Tuning a nanobody against a DUF448 domain-containing protein

The target was a DUF448 domain-containing protein from the Terrabacteria group: MKPRKVPQRTCVGCRQVRAKRELVRVVRTPDGQVTVDTTGKLAGRGAYVCPDPNCLELAWKGRRLERALQHPVPDEVRQRLAEMLAAPAP

The starting binder was a nanobody of 118 residues: EVQLVESGGGLVQPGGSLTLSCAASGSTISSYYMAWYRQAPGKKRELVAGIFSDGTTNYMDSVKGRFTISRDNAKNSVYLQMNSLRAEDTAVYYCAAFTFEGGPKRYWGQGTLVTVSS

The two are predicted to dock like this:
Amino acid sequence: MKPRKVPQRTCVGCRQVRAKRELVRVVRTPDGQVTVDTTGKLAGRGAYVCPDPNCLELAWKGRRLERALQHPVPDEVRQRLAEMLAAPAP
Amino acid sequence: EVQLVESGGGLVQPGGSLTLSCAASGSTISSYYMAWYRQAPGKKRELVAGIFSDGTTNYMDSVKGRFTISRDNAKNSVYLQMNSLRAEDTAVYYCAAFTFEGGPKRYWGQGTLVTVSS
């Protein structure tokens, strides 16, 4: 029995294919900004990474986000991604 | 909304084992990335282990080979088997659920204390 089809994307860090809903999207918008897509709806070229610190590190060290977006990734975006994974709810 | 309740924490001697459980309610967690985090006094909260909906896992380096994360979607639950415990594993352990559908959303439990001491 096949599971329901869900949209899938490849993590730029570990190269694994995963459901899009399990991945963080970083987007280059048409006006040239690079940001974490906190809505799921931002227009532009997207790159995806697992919510796993090891995948984030692989993506930084290899400049894999920059290659996928064809644009530099500001340090603020790197820090935002790390905070999204580390911050607990009280 | 997802509610998460951790259990199984306690006092254990170095070299001992514990199994932590995380029971979810309010929604099914079968499509979520699930994770265990821990926070020792005076330290930042850190990811211990995660498990994707397809069953693949990730671990922090210091726990590889000692801890095993698993999920049971039929029981809407996630587990952390901790073996060969060390004093540095002492922390409050938190279960977390993540989804990025419609933007990032994270849900946390209240935590369960694990103390590794003689």

The site centred on the target stretch from Arg18 to Arg25, which mixes charged side chains with hydrophobic Leu23 and Val24. Around it lay target Thr38 to Gly40, Cys50 to Asn54, and the tail from Met84 onward. Both chains are numbered sequentially, without an antibody numbering scheme.

None of these binders was made or tested, so all structures and binding outcomes are predictions. Each round mutated the baseline, meaning the best design up to that point.

Round 1 changed Thr99 to Leu and Glu101 to Gln in the binder's CDR3 loop. The variant behaved as an improved binder in the prediction and became the baseline. Glu101 had formed a salt bridge with target Arg21, whereas Gln101 hydrogen-bonded to the backbone of target Lys20 and Leu23 and lay against Arg25 and Gly40. Leu99 rested on target Arg21, which threonine had only grazed, and binder Gly102 gained a backbone hydrogen bond with target Thr39. These gains may have outweighed the lost charge pair, though neither mutation was tried alone.

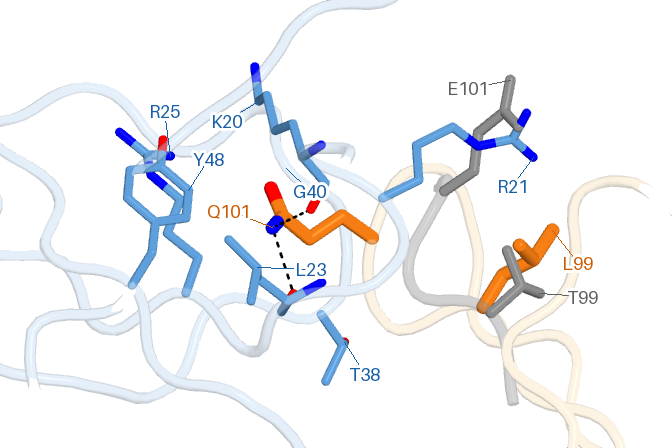
Glu101 to Gln and Thr99 to Leu, with old side chains in gray, new ones in orange, and target residues including Lys20, Arg21, Leu23 and Arg25 in blue. The close-ups each come from a single predicted structure, whose polar contacts are dashed; the discussion ignores those that don't recur across predictions.

Round 2 combined Phe52 to Gly in CDR2 with Leu99 to Ser. Swapped into the baseline, the pair severely impaired predicted binding. The Phe52 ring had nestled against target Arg18, Glu22, Cys50 and Pro51, and Leu99 against target Arg21. Both mutations removed nonpolar surface, which may be why the variant could not be placed reliably on the target.

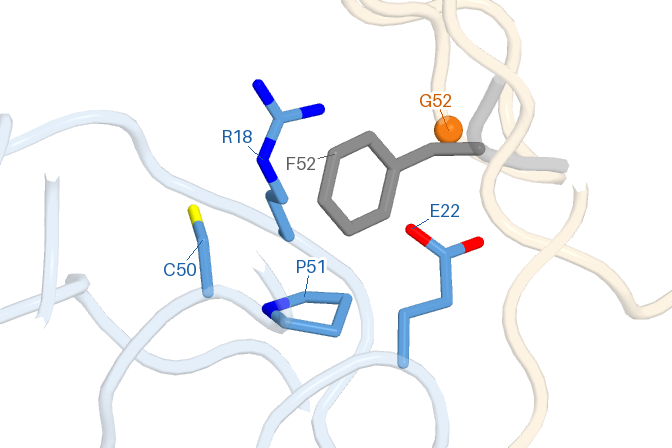
Phe52 to Gly beside target Arg18, Glu22, Cys50 and Pro51.

Round 3 tried Phe100 to Met and Gln101 to Lys in CDR3, a variant expected to bind less strongly. Met100 kept the backbone hydrogen bond to target Arg21 but lost the ring's contacts with target Glu22, Leu23, Val24, Pro51 and Met84. Lys101 found no lasting partner, perhaps because its positive charge was unwelcome near target Lys20 and Arg25.

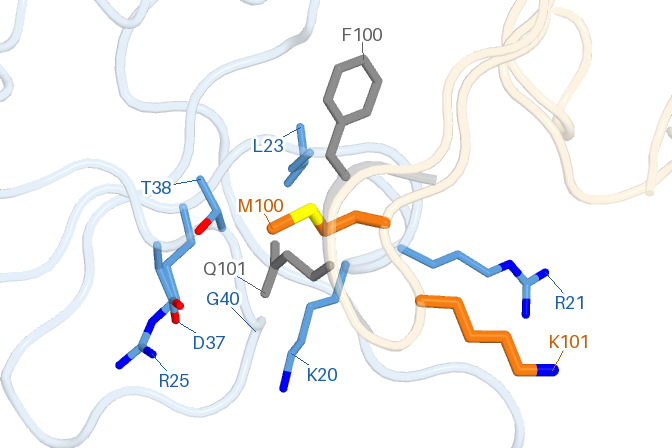
Phe100 to Met and Gln101 to Lys near target Lys20, Arg21, Leu23 and Arg25.

Round 4 changed Thr56 to Tyr in CDR2. Think of it as a large downgrade to predicted binding. Threonine had hydrogen-bonded to target Arg18, while tyrosine leaned on target Gln16 and Arg18. A small polar group may suit this spot better, but binder Asp54 also gained a salt bridge to that arginine, so the contacts do not fully explain the drop.

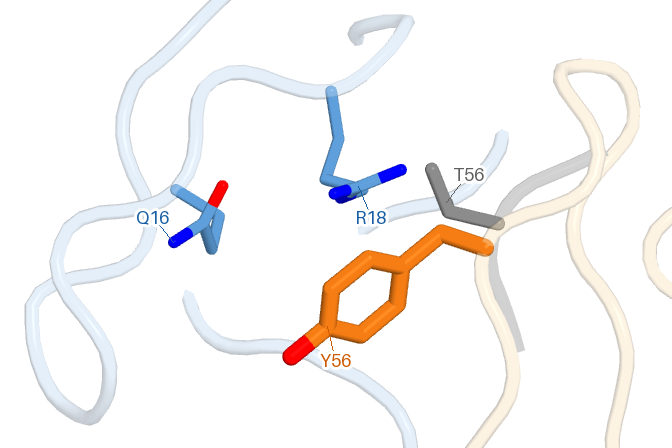
Thr56 to Tyr with target Gln16 and Arg18.

Round 5 paired Phe52 to Gly with Arg106 to Gln in CDR3, and the modelled variant behaved as a badly compromised binder. Arg106 had rested on target Pro88. No dependable complex emerged, and as in round 2, the space left by the Phe52 ring was a plausible cause.

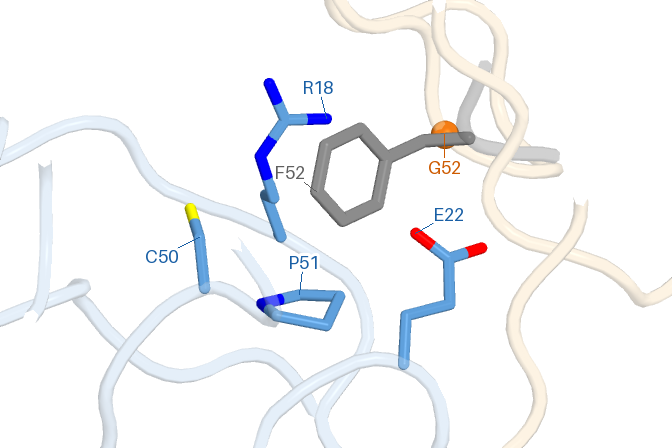
Phe52 to Gly among target Arg18, Glu22, Cys50 and Pro51.

Round 6 put Phe52 to Leu into the baseline alone, and the change sharply impaired computed binding. The variant had no trustworthy binding position. Leucine is also hydrophobic, so the patch between target Arg18 and Pro51 appeared to need something more specific, probably the size and flat face of the phenyl ring.

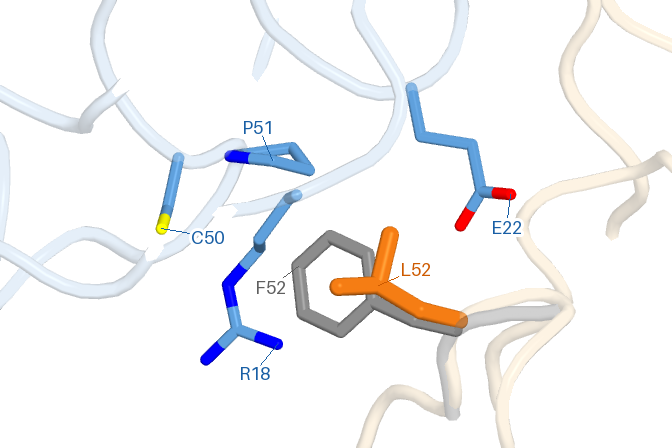
Phe52 to Leu, laid onto the earlier design's pose, with target Arg18, Glu22, Cys50 and Pro51.

Round 7 changed Ser53 to Gly in CDR2, and the variant was predicted to bind far less strongly. Serine had hydrogen-bonded to target Glu22 through both backbone and side chain. Glycine lacks the hydroxyl and makes a loop more flexible, and either effect could explain why the binder's placement became uncertain.

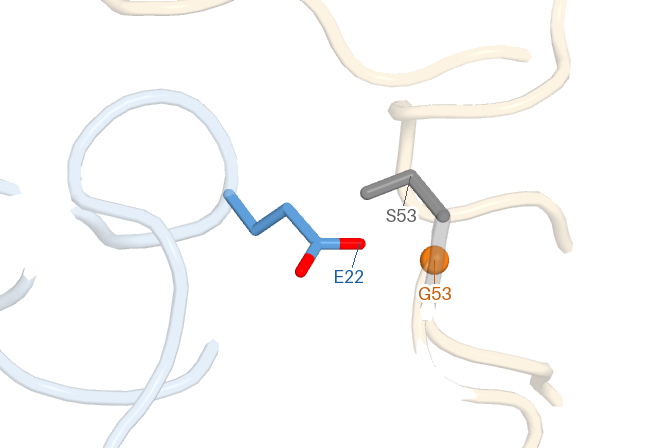
Ser53 to Gly next to target Glu22.

Round 8 introduced Asn58 to Tyr in CDR2, a major downgrade to modelled binding. Asparagine had sat against target Asp52. The much larger tyrosine may have crowded that target loop, although there was no reliable structure in which to check.

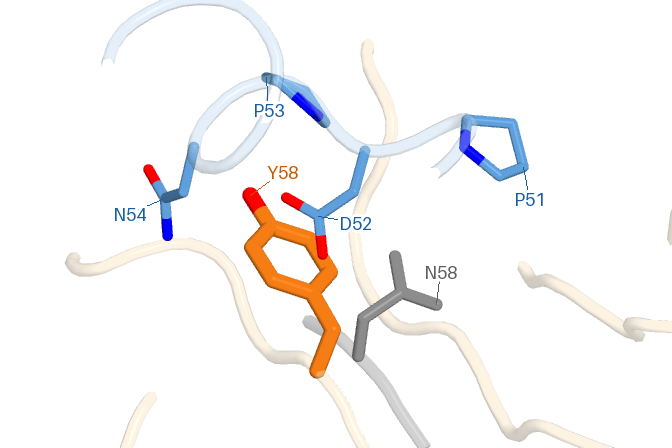
Asn58 to Tyr alongside target Pro51, Asp52, Pro53 and Asn54.

Round 9 combined Gln101 to Leu with Arg106 to Gln. The variant behaved as a stronger binder in the calculation, and both mutations were carried forward. Leu101 gave up glutamine's hydrogen bonds to the target backbone but lay against target Lys20, Arg25, Thr38 and Gly40. Lysine and arginine have long hydrocarbon stems, which can accommodate a nonpolar neighbour. The backbone of binder Leu101, Gly102 and Gly103 also hydrogen-bonded to target Arg21. Gln106 only brushed target Pro88, so the new contacts centred on position 101, but the two effects were not separated.

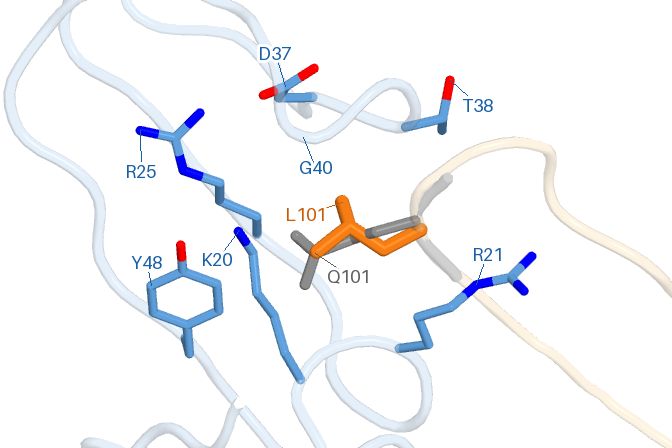
Gln101 to Leu amid target Lys20, Arg21, Arg25, Thr38 and Gly40.

Round 10 swapped Phe98 to Met into CDR3, which boosted predicted binding and set a new baseline. Phenylalanine had made no consistent contact, and methionine scarcely reached target Pro88. Elsewhere, binder Tyr37 traded a hydrogen bond to the backbone of target Leu85 for contact with Pro88, binder Asp61 gained a hydrogen bond to target Asn54, and binder Trp108 lost touch with target Ala87. The benefit may therefore have been indirect.

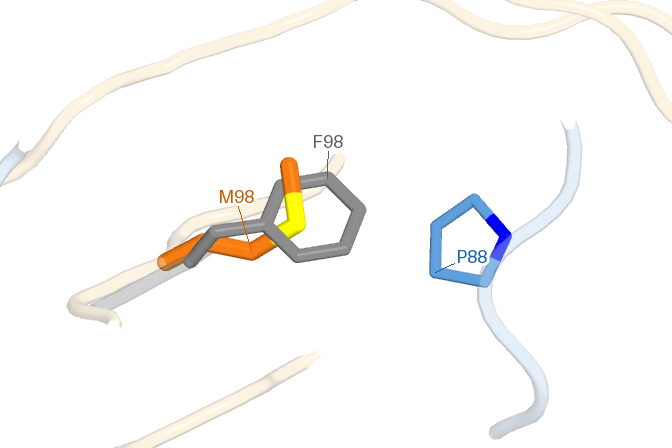
Phe98 to Met near target Pro88.

Round 11 tried Phe52 to Ser with Met98 to Arg, giving a variant expected to bind much less strongly. Ser52 hardly reached target Arg18 and Glu22 and no longer met Cys50 or Pro51. Arg98 hydrogen-bonded to the backbone of target Met84 and lay against Pro88, but these contacts with the tail apparently could not replace the ring.

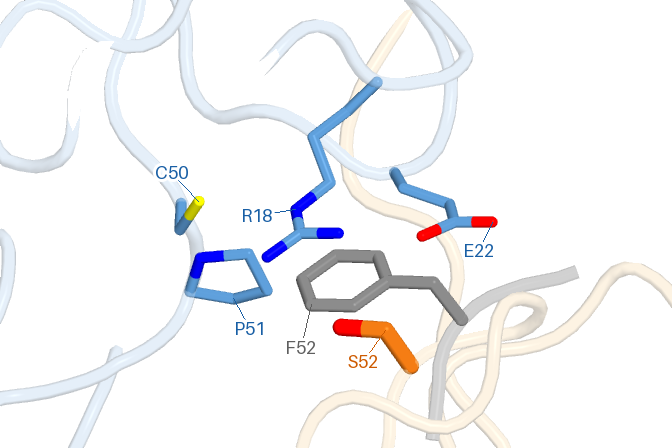
Phe52 to Ser with target Arg18, Glu22, Cys50 and Pro51.

Round 12 changed Tyr33 to Phe in CDR1 and Pro104 to Thr in CDR3. Think of the pair as a downgrade to computed binding. Phe33 still met target Glu22 and Pro51, while Thr104 kept little of proline's contact with target Thr38. Binder Gly102 and Gly103 lost their hydrogen bonds to target Arg21, although others formed elsewhere. Proline's rigidity may have held the loop in shape, but the missing tyrosine hydroxyl could also have mattered.

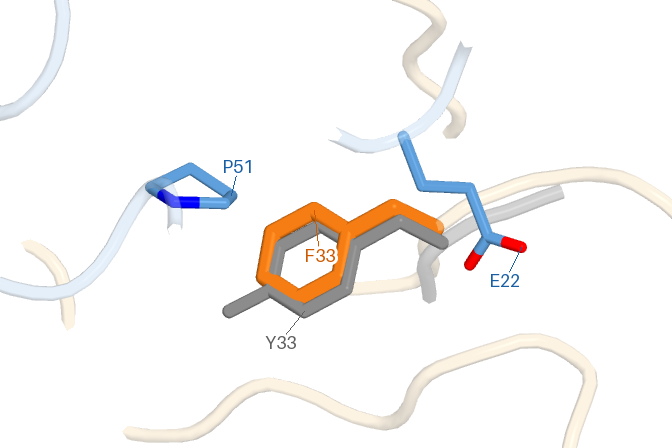
Tyr33 to Phe beside target Glu22 and Pro51.

Round 13 paired Phe100 to Trp with Gln106 to Asn, and the modelled variant behaved as a weaker binder. Trp100 kept phenylalanine's contacts and also reached target Met84, Leu85 and Pro88. Asn106 preserved a hydrogen bond to the backbone of target Ala89. Apart from a bond lost between binder Gly103 and target Arg21, the contacts offered little explanation, a reminder that a wider footprint need not be a better fit.

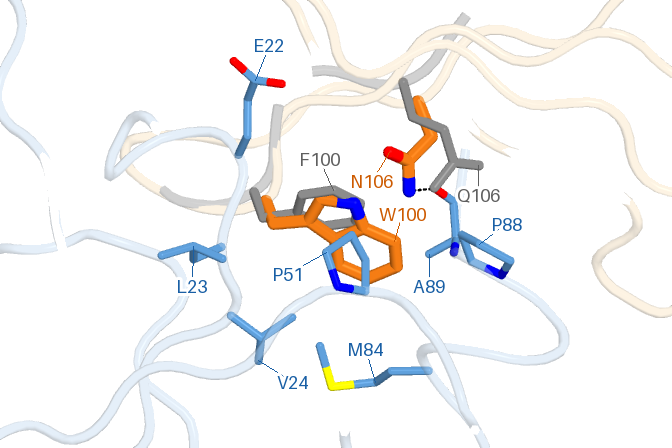
Phe100 to Trp and Gln106 to Asn with target Val24, Pro51, Met84, Pro88 and Ala89.

Round 14 brought Phe52 to Thr and Gly102 to Gln into the baseline, which greatly impaired predicted binding. The backbone of Gly102 had hydrogen-bonded to target Arg21 and Thr38. A side chain there might distort the CDR3 turn, but the variant gave no credible complex, and losing the Phe52 ring could have been enough.

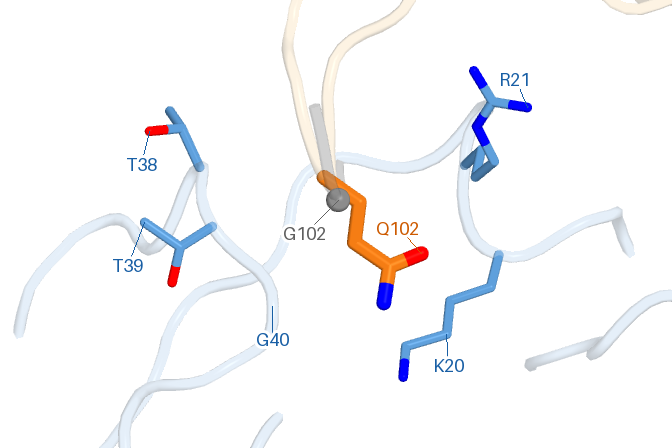
Gly102 to Gln near target Lys20, Arg21, Thr38, Thr39 and Gly40.

Round 15 changed Phe100 to Leu and Leu101 to Gly, and the variant was computed to bind far less strongly. Both positions still hydrogen-bonded through their backbones. However, Leu100 lost target Val24, Gly101 had no side chain to lay against target Lys20, Arg25, Thr38, Gly40 and Tyr48, and binder Gly102 lost its hydrogen bonds. Backbone pairing seemed insufficient without side chains to cover the surrounding surface.

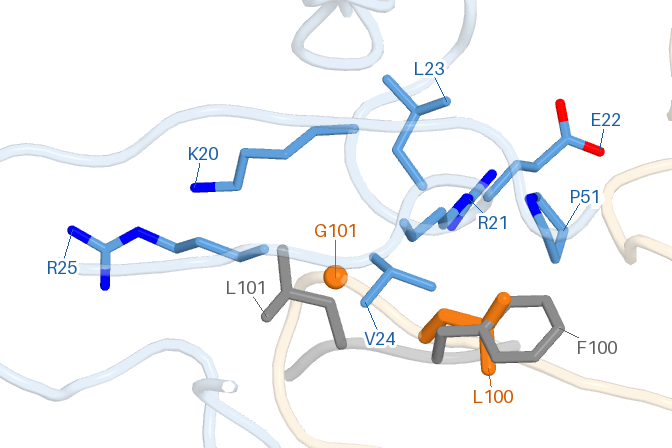
Phe100 to Leu and Leu101 to Gly along target Lys20 through Arg25 and Pro51.

Round 16 combined Tyr33 to Asn with Phe52 to Tyr, a steep downgrade to predicted binding. Both original rings had touched target Glu22 and Pro51, and the variant's position could not be established. Asparagine removed one ring, while tyrosine added a hydroxyl to the other where there may have been no room. Either could have been responsible.

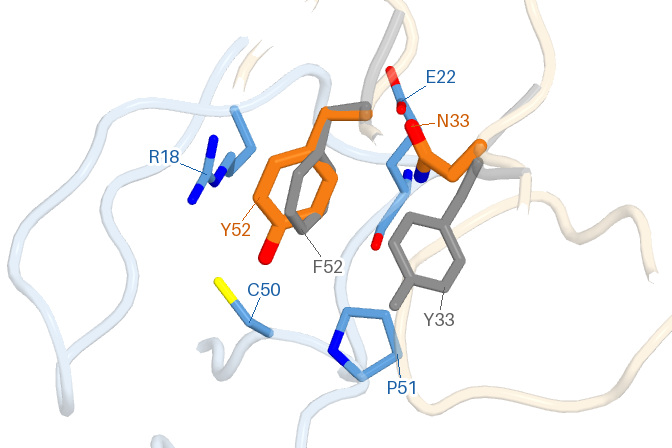
Phe52 to Tyr and Tyr33 to Asn, laid onto the earlier design's pose, with target Arg18, Glu22, Cys50 and Pro51.

Round 17 tried Ser53 to Gln and Thr56 to Trp. In the prediction, this variant behaved as a severely compromised binder. The small hydroxyl-bearing residues had hydrogen-bonded to target Glu22 and Arg18, respectively. No convincing arrangement emerged for their replacements, whose bulk may have kept CDR2 from approaching closely.

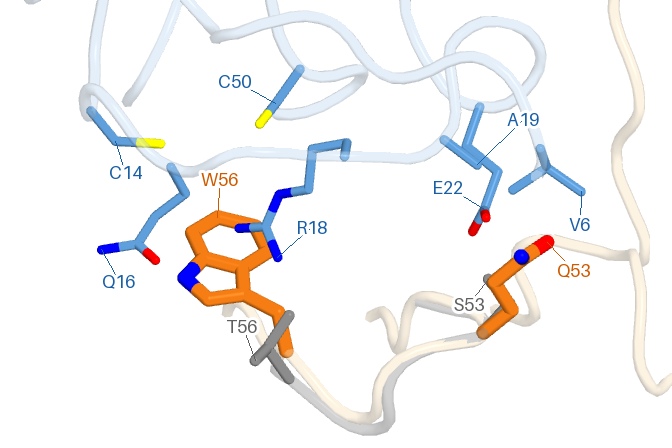
Ser53 to Gln and Thr56 to Trp, laid onto the earlier design's pose, near target Gln16, Arg18 and Glu22.

Round 18 placed Tyr32 to Thr in CDR1 together with Phe100 to Met, and the changes heavily impaired modelled binding. Position 32 only skimmed target Glu22 either way. Met100 touched target Arg21, Leu23 and Val24 but lost Glu22, Pro51 and the backbone bond to Arg21. The whole binder shifted, and its Asp54 lost the salt bridge to target Arg18. Together with round 3, this suggested that the Phe100 ring helped to seat the binder.

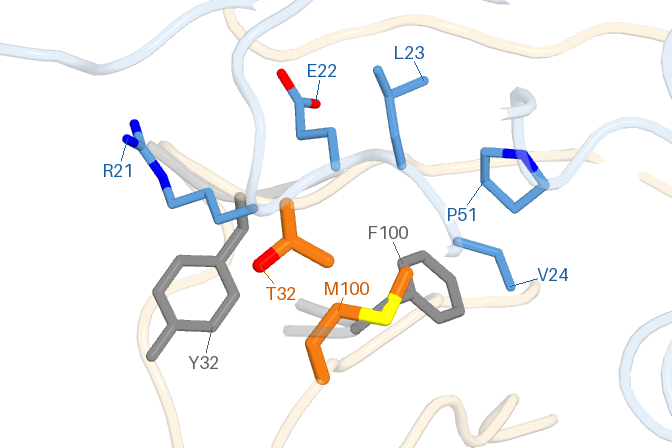
Phe100 to Met and Tyr32 to Thr with target Arg21 through Val24 and Pro51.

Round 19 changed Ser31 to Asn and Tyr32 to Phe in CDR1. The variant was expected to bind about as strongly, and the baseline was kept. Both positions made only glancing contact with target Glu22 before and after, which probably explained their tolerance.

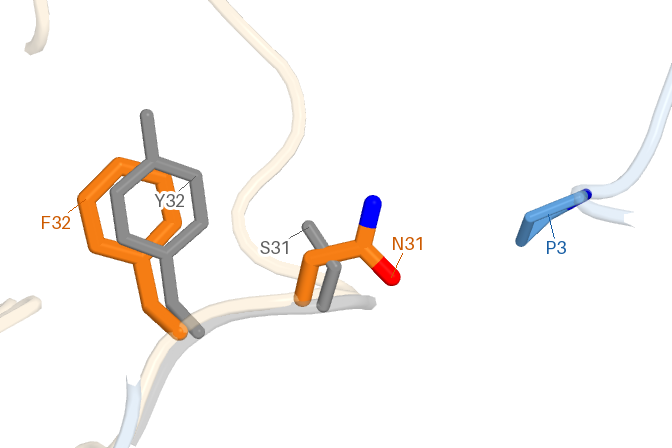
Ser31 to Asn and Tyr32 to Phe with target Pro3.

The best design overall came from round 10 and carried Phe98 to Met, Thr99 to Leu, Glu101 to Leu and Arg106 to Gln. It was predicted to bind far better than the starting nanobody, with a confidently modelled interface. Its sequence was: EVQLVESGGGLVQPGGSLTLSCAASGSTISSYYMAWYRQAPGKKRELVAGIFSDGTTNYMDSVKGRFTISRDNAKNSVYLQMNSLRAEDTAVYYCAAMLFLGGPKQYWGQGTLVTVSS

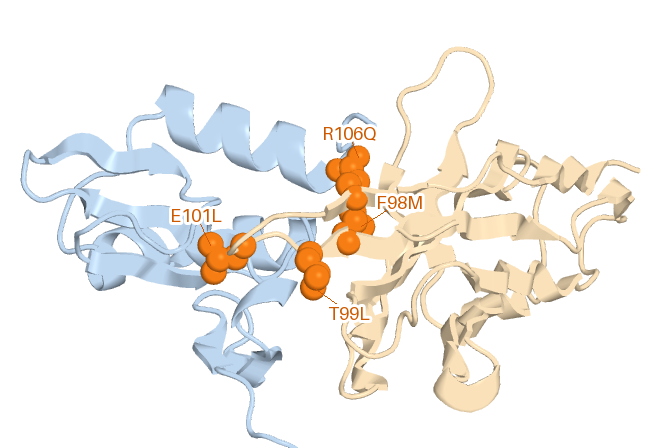
The whole final complex, with the target in pale blue, the binder in pale orange, and side chains that differ from the start as orange spheres.

For this target, the predictions favor a CDR2 left as it began. Binder Phe52 supplies a phenyl ring against target Arg18, Glu22, Cys50 and Pro51, and every variant without it fared far worse. Around it they favor compact polar residues: Ser53 for target Glu22, Asp54 and Thr56 for target Arg18, and Asn58 for target Asp52. In CDR1, Tyr33 adds a ring against target Glu22 and Pro51, while positions 31 and 32 appear more forgiving.

In CDR3, the predictions favor Met98, Leu99 against target Arg21, Phe100 over target Val24 and Pro51, and an uncharged, nonpolar Leu101 beside target Lys20 and Arg25. They also favor keeping binder Gly102, Gly103 and Pro104, the turn that meets target Arg21 and Thr38, though most CDR3 evidence came from paired mutations. They argue against replacing the phenylalanines at binder positions 52 and 100, removing the hydroxyl at 53, putting large aromatics at 56 or 58, and placing a charged residue or glycine at 101.